# Substitutions in a nanobody directed at GMP synthase

The target is GMP synthase (glutamine-hydrolyzing) from Chitinibacteraceae, possibly a single domain of it.

Target sequence: MKPHPSPWPALVIQFSPDDGAAFLGQWLTQHGQPWQLIDTSRGDVIPALTGFGGVALLGGTMSAYDDFPARAPVEALIRAAVAQDVPVLGHCLGGQLLAQALGGTVARGPQPEIGWHPVDFNGHPLGHHWFGTPQHPTLMHWHYDALTPPPGSTLLARSSQCACQAFAMGNLHLGMQFHIEVDRAKVELWLIGCAAEVEAQQHIGSVQTLAEIRAHIERHLAASQALAAHIYTRWLHQFRRAHATWQQASTQHG

Starting nanobody, numbered sequentially: QVQLVESGGGLVQPGGSLRLSCAASGFTFTDYSMNWYRQVPGQGLEWVTSIEDDGDTDYADSVKGRFTVSRDNPKSTVSLQMNSLKPEDTGVYYCMALEMGYSANEHWGQGTQVTVSS

Modelled complex:
């Protein structure tokens, strides 16, 4: 599938200074898709959905159930986007916020997942749409919380530590517990900024050492970015298009 | 009522070709991605290929380069050209329509048998 840019920009929401768009931003720019970054960690205000073709939610250091200023506005944005069939893509915290806004739950999981871990896709037809043919990709994780899929969604993936690694609302909205948006710079930034956090927990089986995480960039990043490009292409395909098509979808959903 | 009717299956020797067809009715064809699945003896249901409403395609690694999917939106048909067939391609081939949008409803055909044997 080839990416087809939309004249309607992507709205990209950042929640923490060290959790920026990275490969997502690079991919959007490379494929000529206009996009706007809203970084709530520096006080940017979440705009109205009007004029955006799709929404991407990044990760962050807070839990989805914490009381932080951006939470209520972003959950309202999610519900508006879903009501209007504007595609939403959630990475880690963003995936948890997507689930929570739609009636799923988020809570502290039994163990953190930190590092490059395999994800088991369950073979559901909707998973072939979003992910193509990956069987057990090894993907970047950095999370303590787990989510349940919201009502009406389809579970698409799991790991040994996490019952819901990905869920979708049809071919419009995808939530992921893992980080497909990472590039080398973002992973290196996390290794520097979170060294003490990892070292305190490196004996937990689902927490890789700093040396392992860094070494596995070479092994896994290229395949992870290929999967990301597939997912971003499917997400972009659903952006608002010709007025007649967009108008038809809005009236049927509402 | 929604219907998907596959045709074009049969017996073919290794290295041969077949063309499967799927005729759709009862729904707005351009609101659906169209998919081919197969049931291979001794294995579960396997995804083969997808074609989106705008003609973009994707293929399983096992068939890439040998199979070609196409759709004719005015005629509400999807076709699968299968070349260089191998014994492991033997199975029942199903057409499946996946609804775009929130609901993602699935509609399945009855299947057509493909047998690749000397």
């Amino acid at each position: 599938m080839k990416p087809h840019p939309s004249p309607w920009p992507a709205l990209v929401i950042q929640f923490s200074p060290d959790d920026g768009a990275a490969f997502l931003g690079q991919w959007l720019t490379q494929h000529g898709q206009p996009w706007q970054l809203i970084d709530t960690s520096r006080g940017d205000v979440i705009p109205a959905l009007t004029g955006f073709g799709g929404v991407a939610l990044l990760g962050g250091t807070m839990s989805a159930y914490d009381d932080f200023p951006a939470r209520a506005p972003v959950e309202a944005l999610i519900r508006a986007a879903v009501a209007q069939d504007v595609p939403v893509l959630g990475h880690c915290l963003g995936g948890q916020l997507l689930a929570q806004a739609l009636g799923g739950t988020v809570a502290r999981g039994p163990q953190p997942e930190i590092g490059w871990h395999p994800v088991d896709f369950n073979g559901h037809p909707l998973g072939h749409h979003w992910f193509g043919t990956p069987q057990h990709p090894t993907l970047m994780h950095w999370h303590y919380d787990a989510l349940t899929p919201p009502p009406g969604s389809t579970l698409l993936a799991r790991s040994s530590q996490c019952a819901c690694q990905a869920f979708a609302m049809g071919n419009l909205h995808l939530g992921m517990q893992f980080h497909i948006e990472v590039d080398r710079a973002k992973v290196e930034l996390w290794l520097i900024g979170c060294a003490a956090e990892v070292e305190a927990q490196q004996h937990i089986g689902s927490v890789q050492t700093l040396a392992e995480i860094r070494a596995h960039i070479e092994r896994h990043l290229a395949a992870s970015q290929a999967l990301a490009a597939h997912i971003y292409t499917r997400w972009l395909h659903q952006f608002r298009r010709a007025h007649a098509t967009w108008q038809q979808a809005s009236t049927q959903h509402g | 009522q929604v219907q998907l009717v596959e045709s074009g299956g049969g017996l073919v020797q290794p290295g041969g070709s077949l063309r499967l067809s799927c005729a759709a009715s009862g729904f707005t064809f351009t609101d659906y991605s169209m998919n081919w699945y197969r049931q291979v003896p001794g294995q579960g249901l396997e995804w083969v290929t997808s074609i989106e409403d705008d003609g973009d395609t994707d293929y399983a690694d096992s068939v890439k380069g040998r199979f070609t999917v196409s759709r004719d939106n005015p005629k509400s048909t999807v076709s699968l050209q299968m070349n260089s067939l191998k014994p492991e391609d033997t199975g029942v081939y199903y057409c499946m329509a996946l609804e775009m949008g929130y609901s993602a409803n699935e509609h399945w055909g009855q299947g057509t048998q493909v047998t690749v044997s000397s």

All structures and effects on binding are computational predictions, not measurements.

## Step 1: D53Y/E99A

Compared with the starting design, the binder carrying D53Y/E99A shows a large loss of predicted affinity. Originally, D53 in CDR2 only grazes target H237, and E99 in CDR3 only grazes target N171. These marginal contacts do not explain the loss, and the variant cannot be placed reliably on the target.

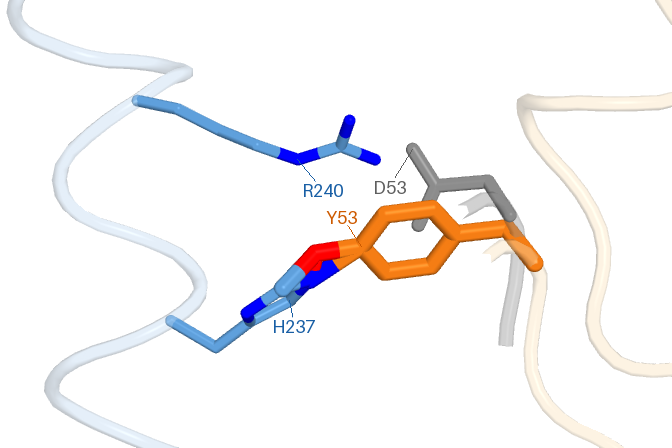
D53Y near target H237 and R240, with the old side chain gray, the new one orange and target residues blue. Dashes in these pictures mark polar contacts in a single prediction; only those that persist from model to model count as bonds in the text.

## Step 2: E99Y/M100S

For E99Y/M100S, the model expects binding to fall. Both positions lie in CDR3 beside target N171, against which M100 rests. Serine may be too short to replace that packing, or tyrosine too bulky, but the variant's binding mode is uncertain.

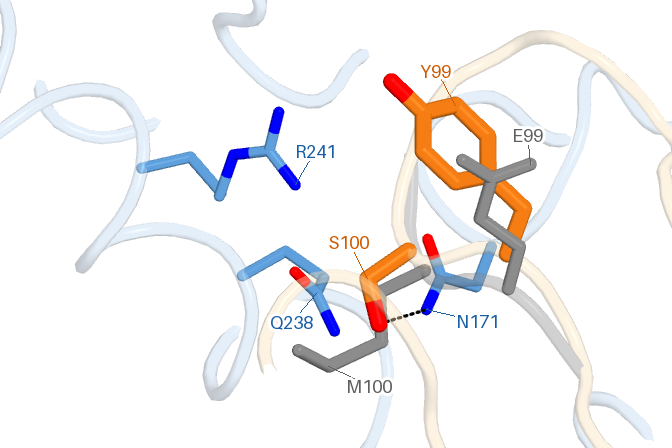
E99Y/M100S with target N171, Q238 and R241.

## Step 3: D54A/Y102W

In predicted binding, D54A/Y102W makes the binder far inferior to the starting design. D54 in CDR2 hydrogen-bonds to target H237, while Y102 in CDR3 lies against target V82, M169 and H173. Alanine cannot form that bond and tryptophan may not fit, although no dependable structure supports either explanation.

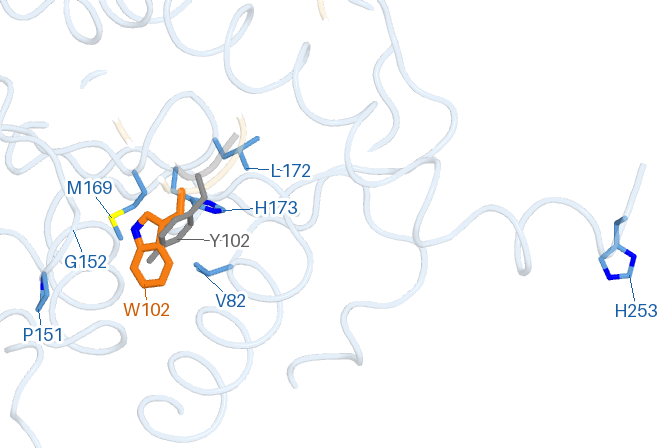
Y102W among target V82, M169, L172 and H173.

## Step 4: E52W/G101S

Relative to the starting design, the binder carrying E52W/G101S loses predicted affinity. E52 in CDR2 forms a salt bridge with target R234 and a hydrogen bond with H129, and the backbone of G101 in CDR3 bonds to target N171. Removing the charge or restricting the backbone could each be costly, but the new contacts cannot be assigned.

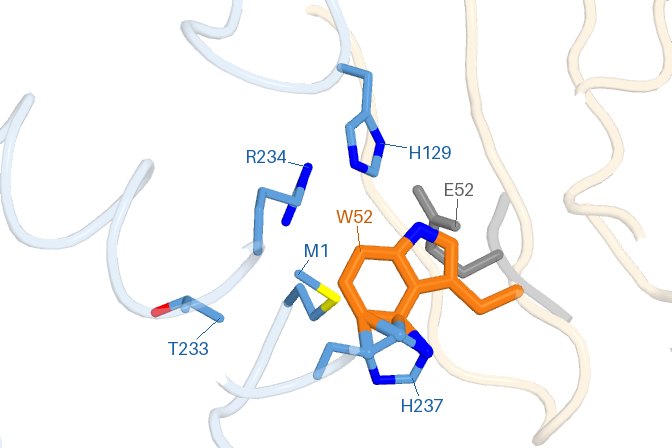
E52W with target M1, H129 and R234.

## Step 5: D56F/A104G

For D56F/A104G, the model expects binding to rise sharply, and both substitutions are carried forward. D56 in CDR2 touches target M1 and hydrogen-bonds to the K2 backbone; phenylalanine trades that bond for broader packing across target M1, T233, R234 and H237. Position 104 in CDR3 stays peripheral, so the ring is the likelier contributor, though it is not tested alone. Binder Y37 also gains a hydrogen bond to target H128, and binder E52 exchanges its bond to target H129 for one to Q238 and a salt bridge with R240.

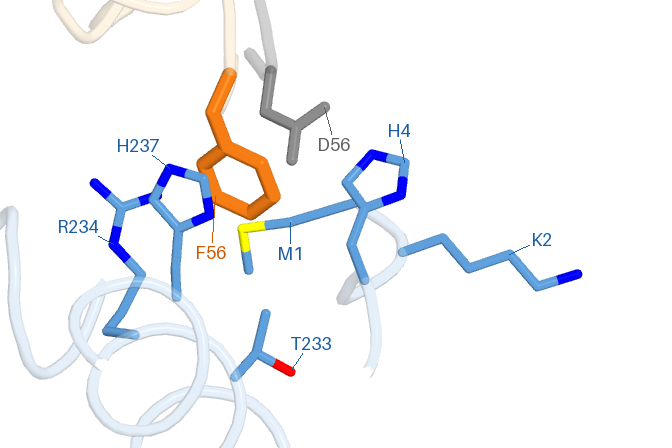
D56F with target M1, K2, T233, R234 and H237.

## Step 6: F56I/Y102P

In modelled binding, F56I/Y102P makes the binder inferior to the best design so far. I56 retains packing only against target M1. P102 keeps the backbone bond to target G170 but contacts L172 instead of V82, M169 and H173. The smaller residues apparently cannot cover the surfaces that the aromatic rings span.

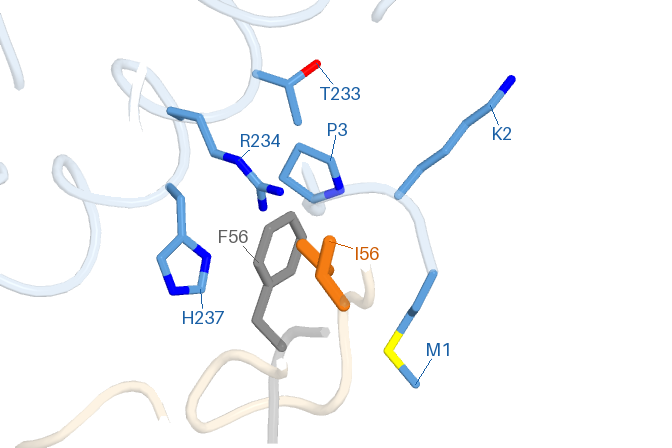
F56I with target M1, T233, R234 and H237.

## Step 7: S33E/M100L

Compared with the best design so far, the binder carrying S33E/M100L gains predicted affinity, and the pair is retained. S33 in CDR1 has no persistent contact, whereas the longer, acidic glutamate hydrogen-bonds to target H129 and forms a salt bridge with R234. That arginine also gains a hydrogen bond from binder S50 while losing its packing with binder F56. L100 remains as marginal as the methionine, suggesting that the new polar network matters more.

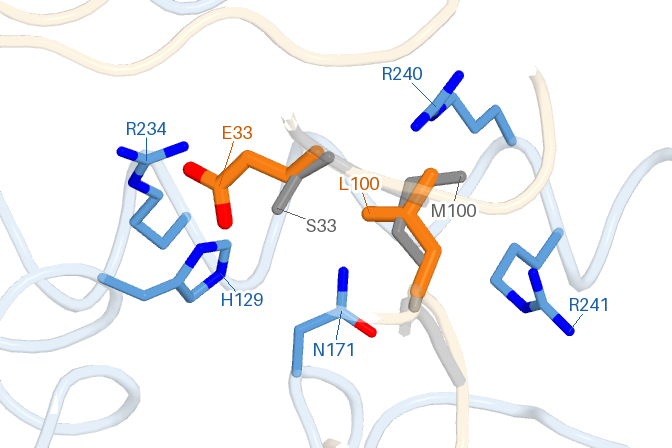
S33E/M100L with target H129, N171, R234, R240 and R241.

## Step 8: L100I/G101D

For L100I/G101D, binding is expected to fall. I100 now rests against target N171, but D101 loses the backbone hydrogen bonds that glycine makes to that residue. The backbone bond from binder Y102 to target G170 also disappears, as does the salt bridge from binder E33 to target R234. A side chain at binder position 101 may disturb the loop's close approach.

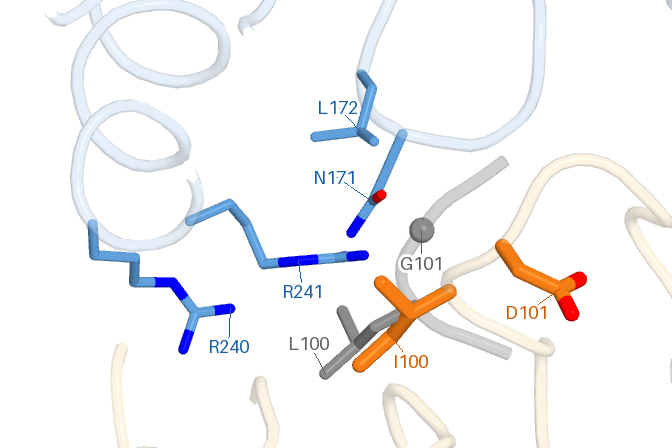
L100I/G101D with target N171, L172, R240 and R241.

## Step 9: D54H/G101L

D54H/G101L is predicted to make the binder far inferior to the best design so far. H54 still hydrogen-bonds to target R240, but lacks aspartate's salt bridge there and its bond to H237. L101 gives up backbone bonding to target N171 for packing against L172 and R241. Binder E33 and S50 also lose their links to target R234, and the added packing seems a poor substitute.

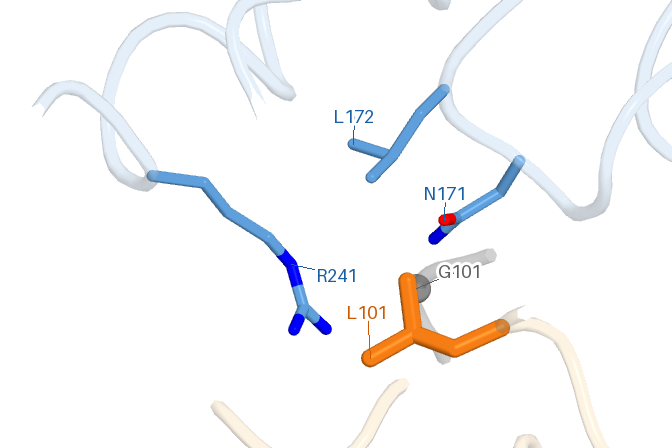
G101L with target N171, L172 and R241.

## Step 10: S50Y/L98V

Against the best design so far, the binder carrying S50Y/L98V shows a large loss of computed affinity. Y50 in CDR2 preserves serine's hydrogen bond to target R234 and adds contact with H129, while the shorter V98 in CDR3 largely withdraws from target L126. Hydrogen bonds from binder Y37 and D58 to target H128 and H230, respectively, are lost. Both crowding and reduced hydrophobic contact may contribute.

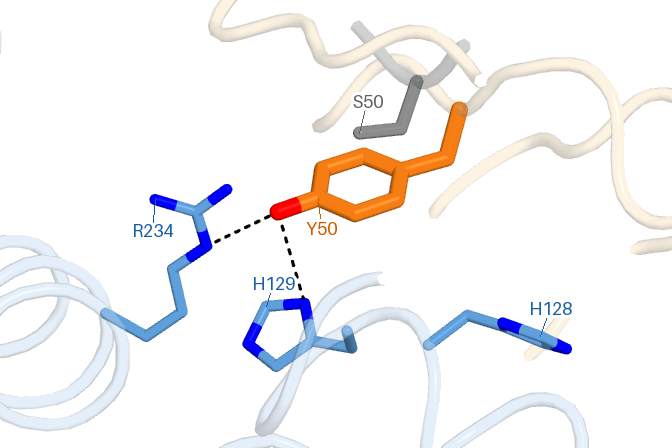
S50Y with target H128, H129 and R234.

## Step 11: S103N/E106L

For S103N/E106L, the model expects binding to rise, and both CDR3 substitutions are kept. E106 only skims target H124 and P125, whereas leucine settles against P125, whose nonpolar ring plausibly suits it better than a carboxylate. N103 makes no lasting contact, where serine brushes target G170. Binder L98 also extends its packing to target H129.

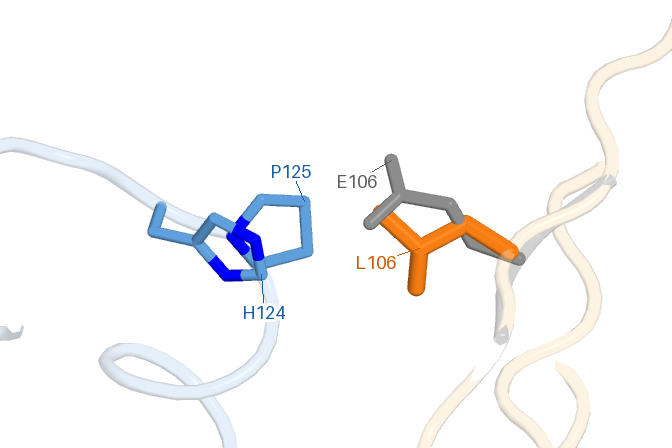
E106L with target H124 and P125.

## Step 12: S50E/D58V

In predicted binding, S50E/D58V leaves the binder far below the best design so far. D58 in CDR2 touches target M1, hydrogen-bonds to H230 and forms a salt bridge with R234; valine keeps only glancing contact. E50 forms its own salt bridge with target R234, but an acid at this position apparently cannot stand in for the aspartate.

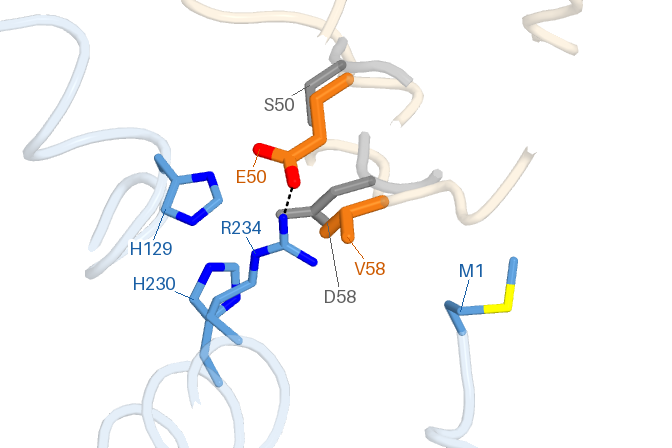
S50E/D58V with target M1, H129, H230 and R234.

## Step 13: D58K/L100I

Compared with the best design so far, the binder carrying D58K/L100I shows a steep drop in predicted affinity. K58 lies along target H230 and R234 without aspartate's hydrogen bond or salt bridge, while I100 gains packing against target R241. Charge reversal beside an arginine is the likelier cause, consistent with the previous step.

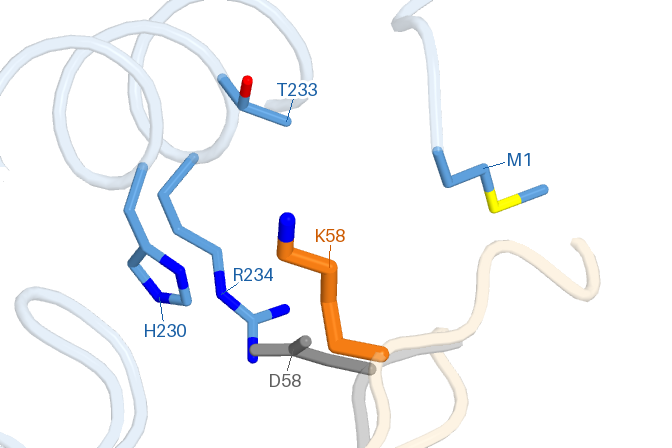
D58K with target M1, H230, T233 and R234.

## Step 14: S50T/G101S

For S50T/G101S, the model expects binding to fall sharply. T50 loses serine's hydrogen bond to target R234. The backbone of S101 still bonds to target N171, but no longer to its main chain. Both changes are chemically modest, which suggests tight geometric limits at one or both sites.

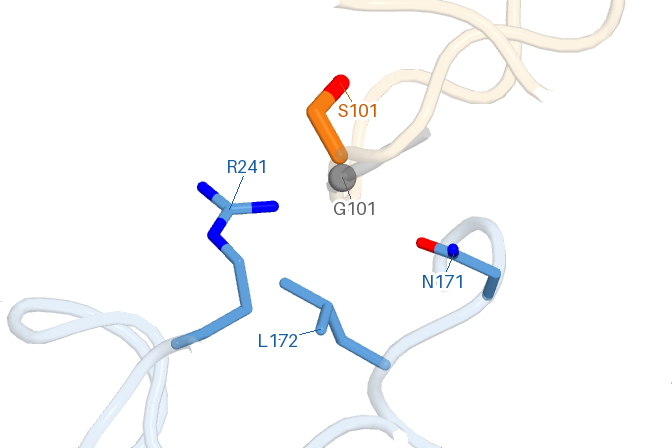
G101S with target N171, L172 and R241.

## Step 15: S50R/M96I

In modelled binding, S50R/M96I makes the binder far inferior to the best design so far. R50 reaches target H128 and H129, but replaces the hydrogen bond to R234 with a nearby positive charge, which is probably repulsive. Binder E33 loses its salt bridge to that same arginine. In CDR3, I96 scarcely reaches target P125, against which methionine packs.

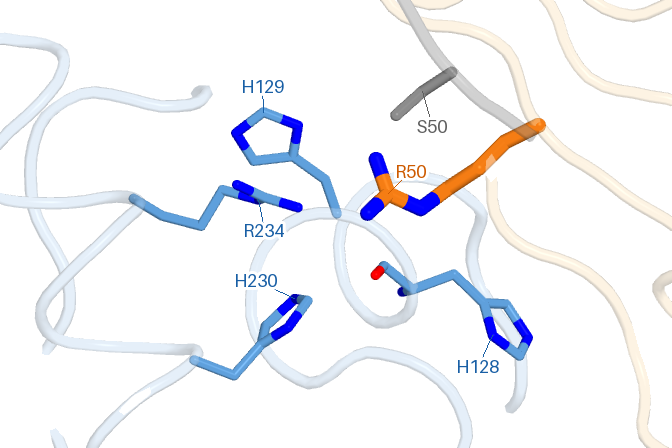
S50R with target H128, H129, H230 and R234.

## Step 16: D54Q/L98E

Relative to the best design so far, the binder carrying D54Q/L98E shows a large loss of predicted affinity. Q54 lacks the charge that pairs aspartate with target R240, and E98 puts a carboxylate where leucine meets target L126 and H129. Either could be responsible, but the variant yields no trustworthy complex.

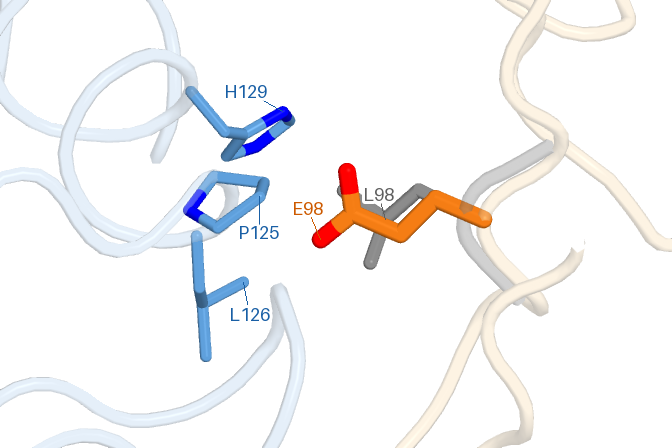
L98E, superimposed on the earlier design's pose, with target P125, L126 and H129.

## Step 17: L98G/G101R

For L98G/G101R, binding is expected to fall steeply. G98 abandons leucine's contacts with target L126 and H129. R101 forms a salt bridge with target D85 and touches L172, but approaches the positive R241 and loses glycine's bonds to N171. Binder L100 takes over backbone pairing with target N171 while binder Y102 loses its bond to target G170, suggesting a displaced loop.

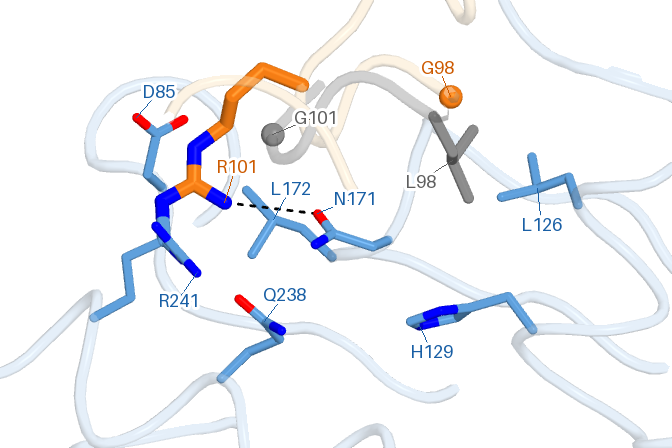
L98G/G101R with target D85, L126, H129, N171 and R241.

## The combined design: S33E/D56F/M100L/S103N/A104G/E106L

The best design overall combines steps 5, 7 and 11. It is predicted to bind far better than the starting nanobody, with a confidently modelled interface.

Final sequence: QVQLVESGGGLVQPGGSLRLSCAASGFTFTDYEMNWYRQVPGQGLEWVTSIEDDGFTDYADSVKGRFTVSRDNPKSTVSLQMNSLKPEDTGVYYCMALELGYNGNLHWGQGTQVTVSS

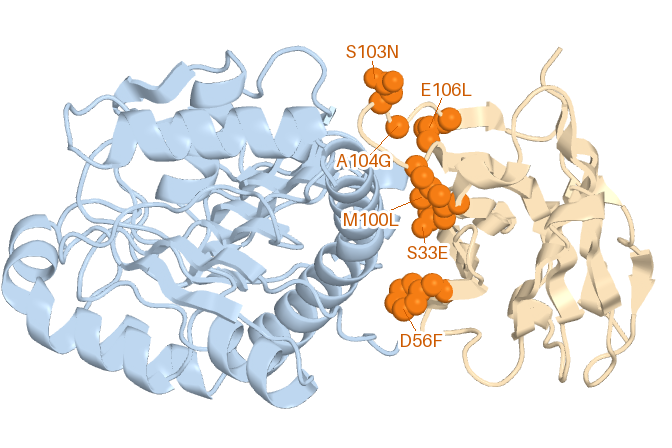
The final complex, with the target pale blue, the binder pale orange and substituted side chains as orange spheres.

Because substitutions come in pairs, preferences at single positions remain inferences. The predictions favor an acidic binder surface facing the target's helical residues H230 to R240. Binder E33, E52 and D58 pair with target R234, and binder E52, D53 and D54 with target R240. Within this network, binder position 50 appears to need a small hydrogen-bonding serine, since variants bearing tyrosine, glutamate, threonine or arginine all fare much worse.

Around these charges, the predictions favor aromatic and hydrophobic packing. Binder F56 spans the target's N-terminal residues, T233 and H237, and binder Y102 covers target V82, M169 and H173. Binder M96, L98 and L106, with the unaltered framework residues Y37 and W47, cover the target patch from P125 to H129. Glycine is preferred at binder position 101, where its backbone pairs with target N171.

The changes to avoid in the binder are removing the interface acids, placing positive charge near target R234, shrinking the residues at 56 or 98, replacing Y102, and adding a side chain at 101. In these predictions, new contacts seldom compensate for disrupting the arginine network or the backbone pairing of CDR3.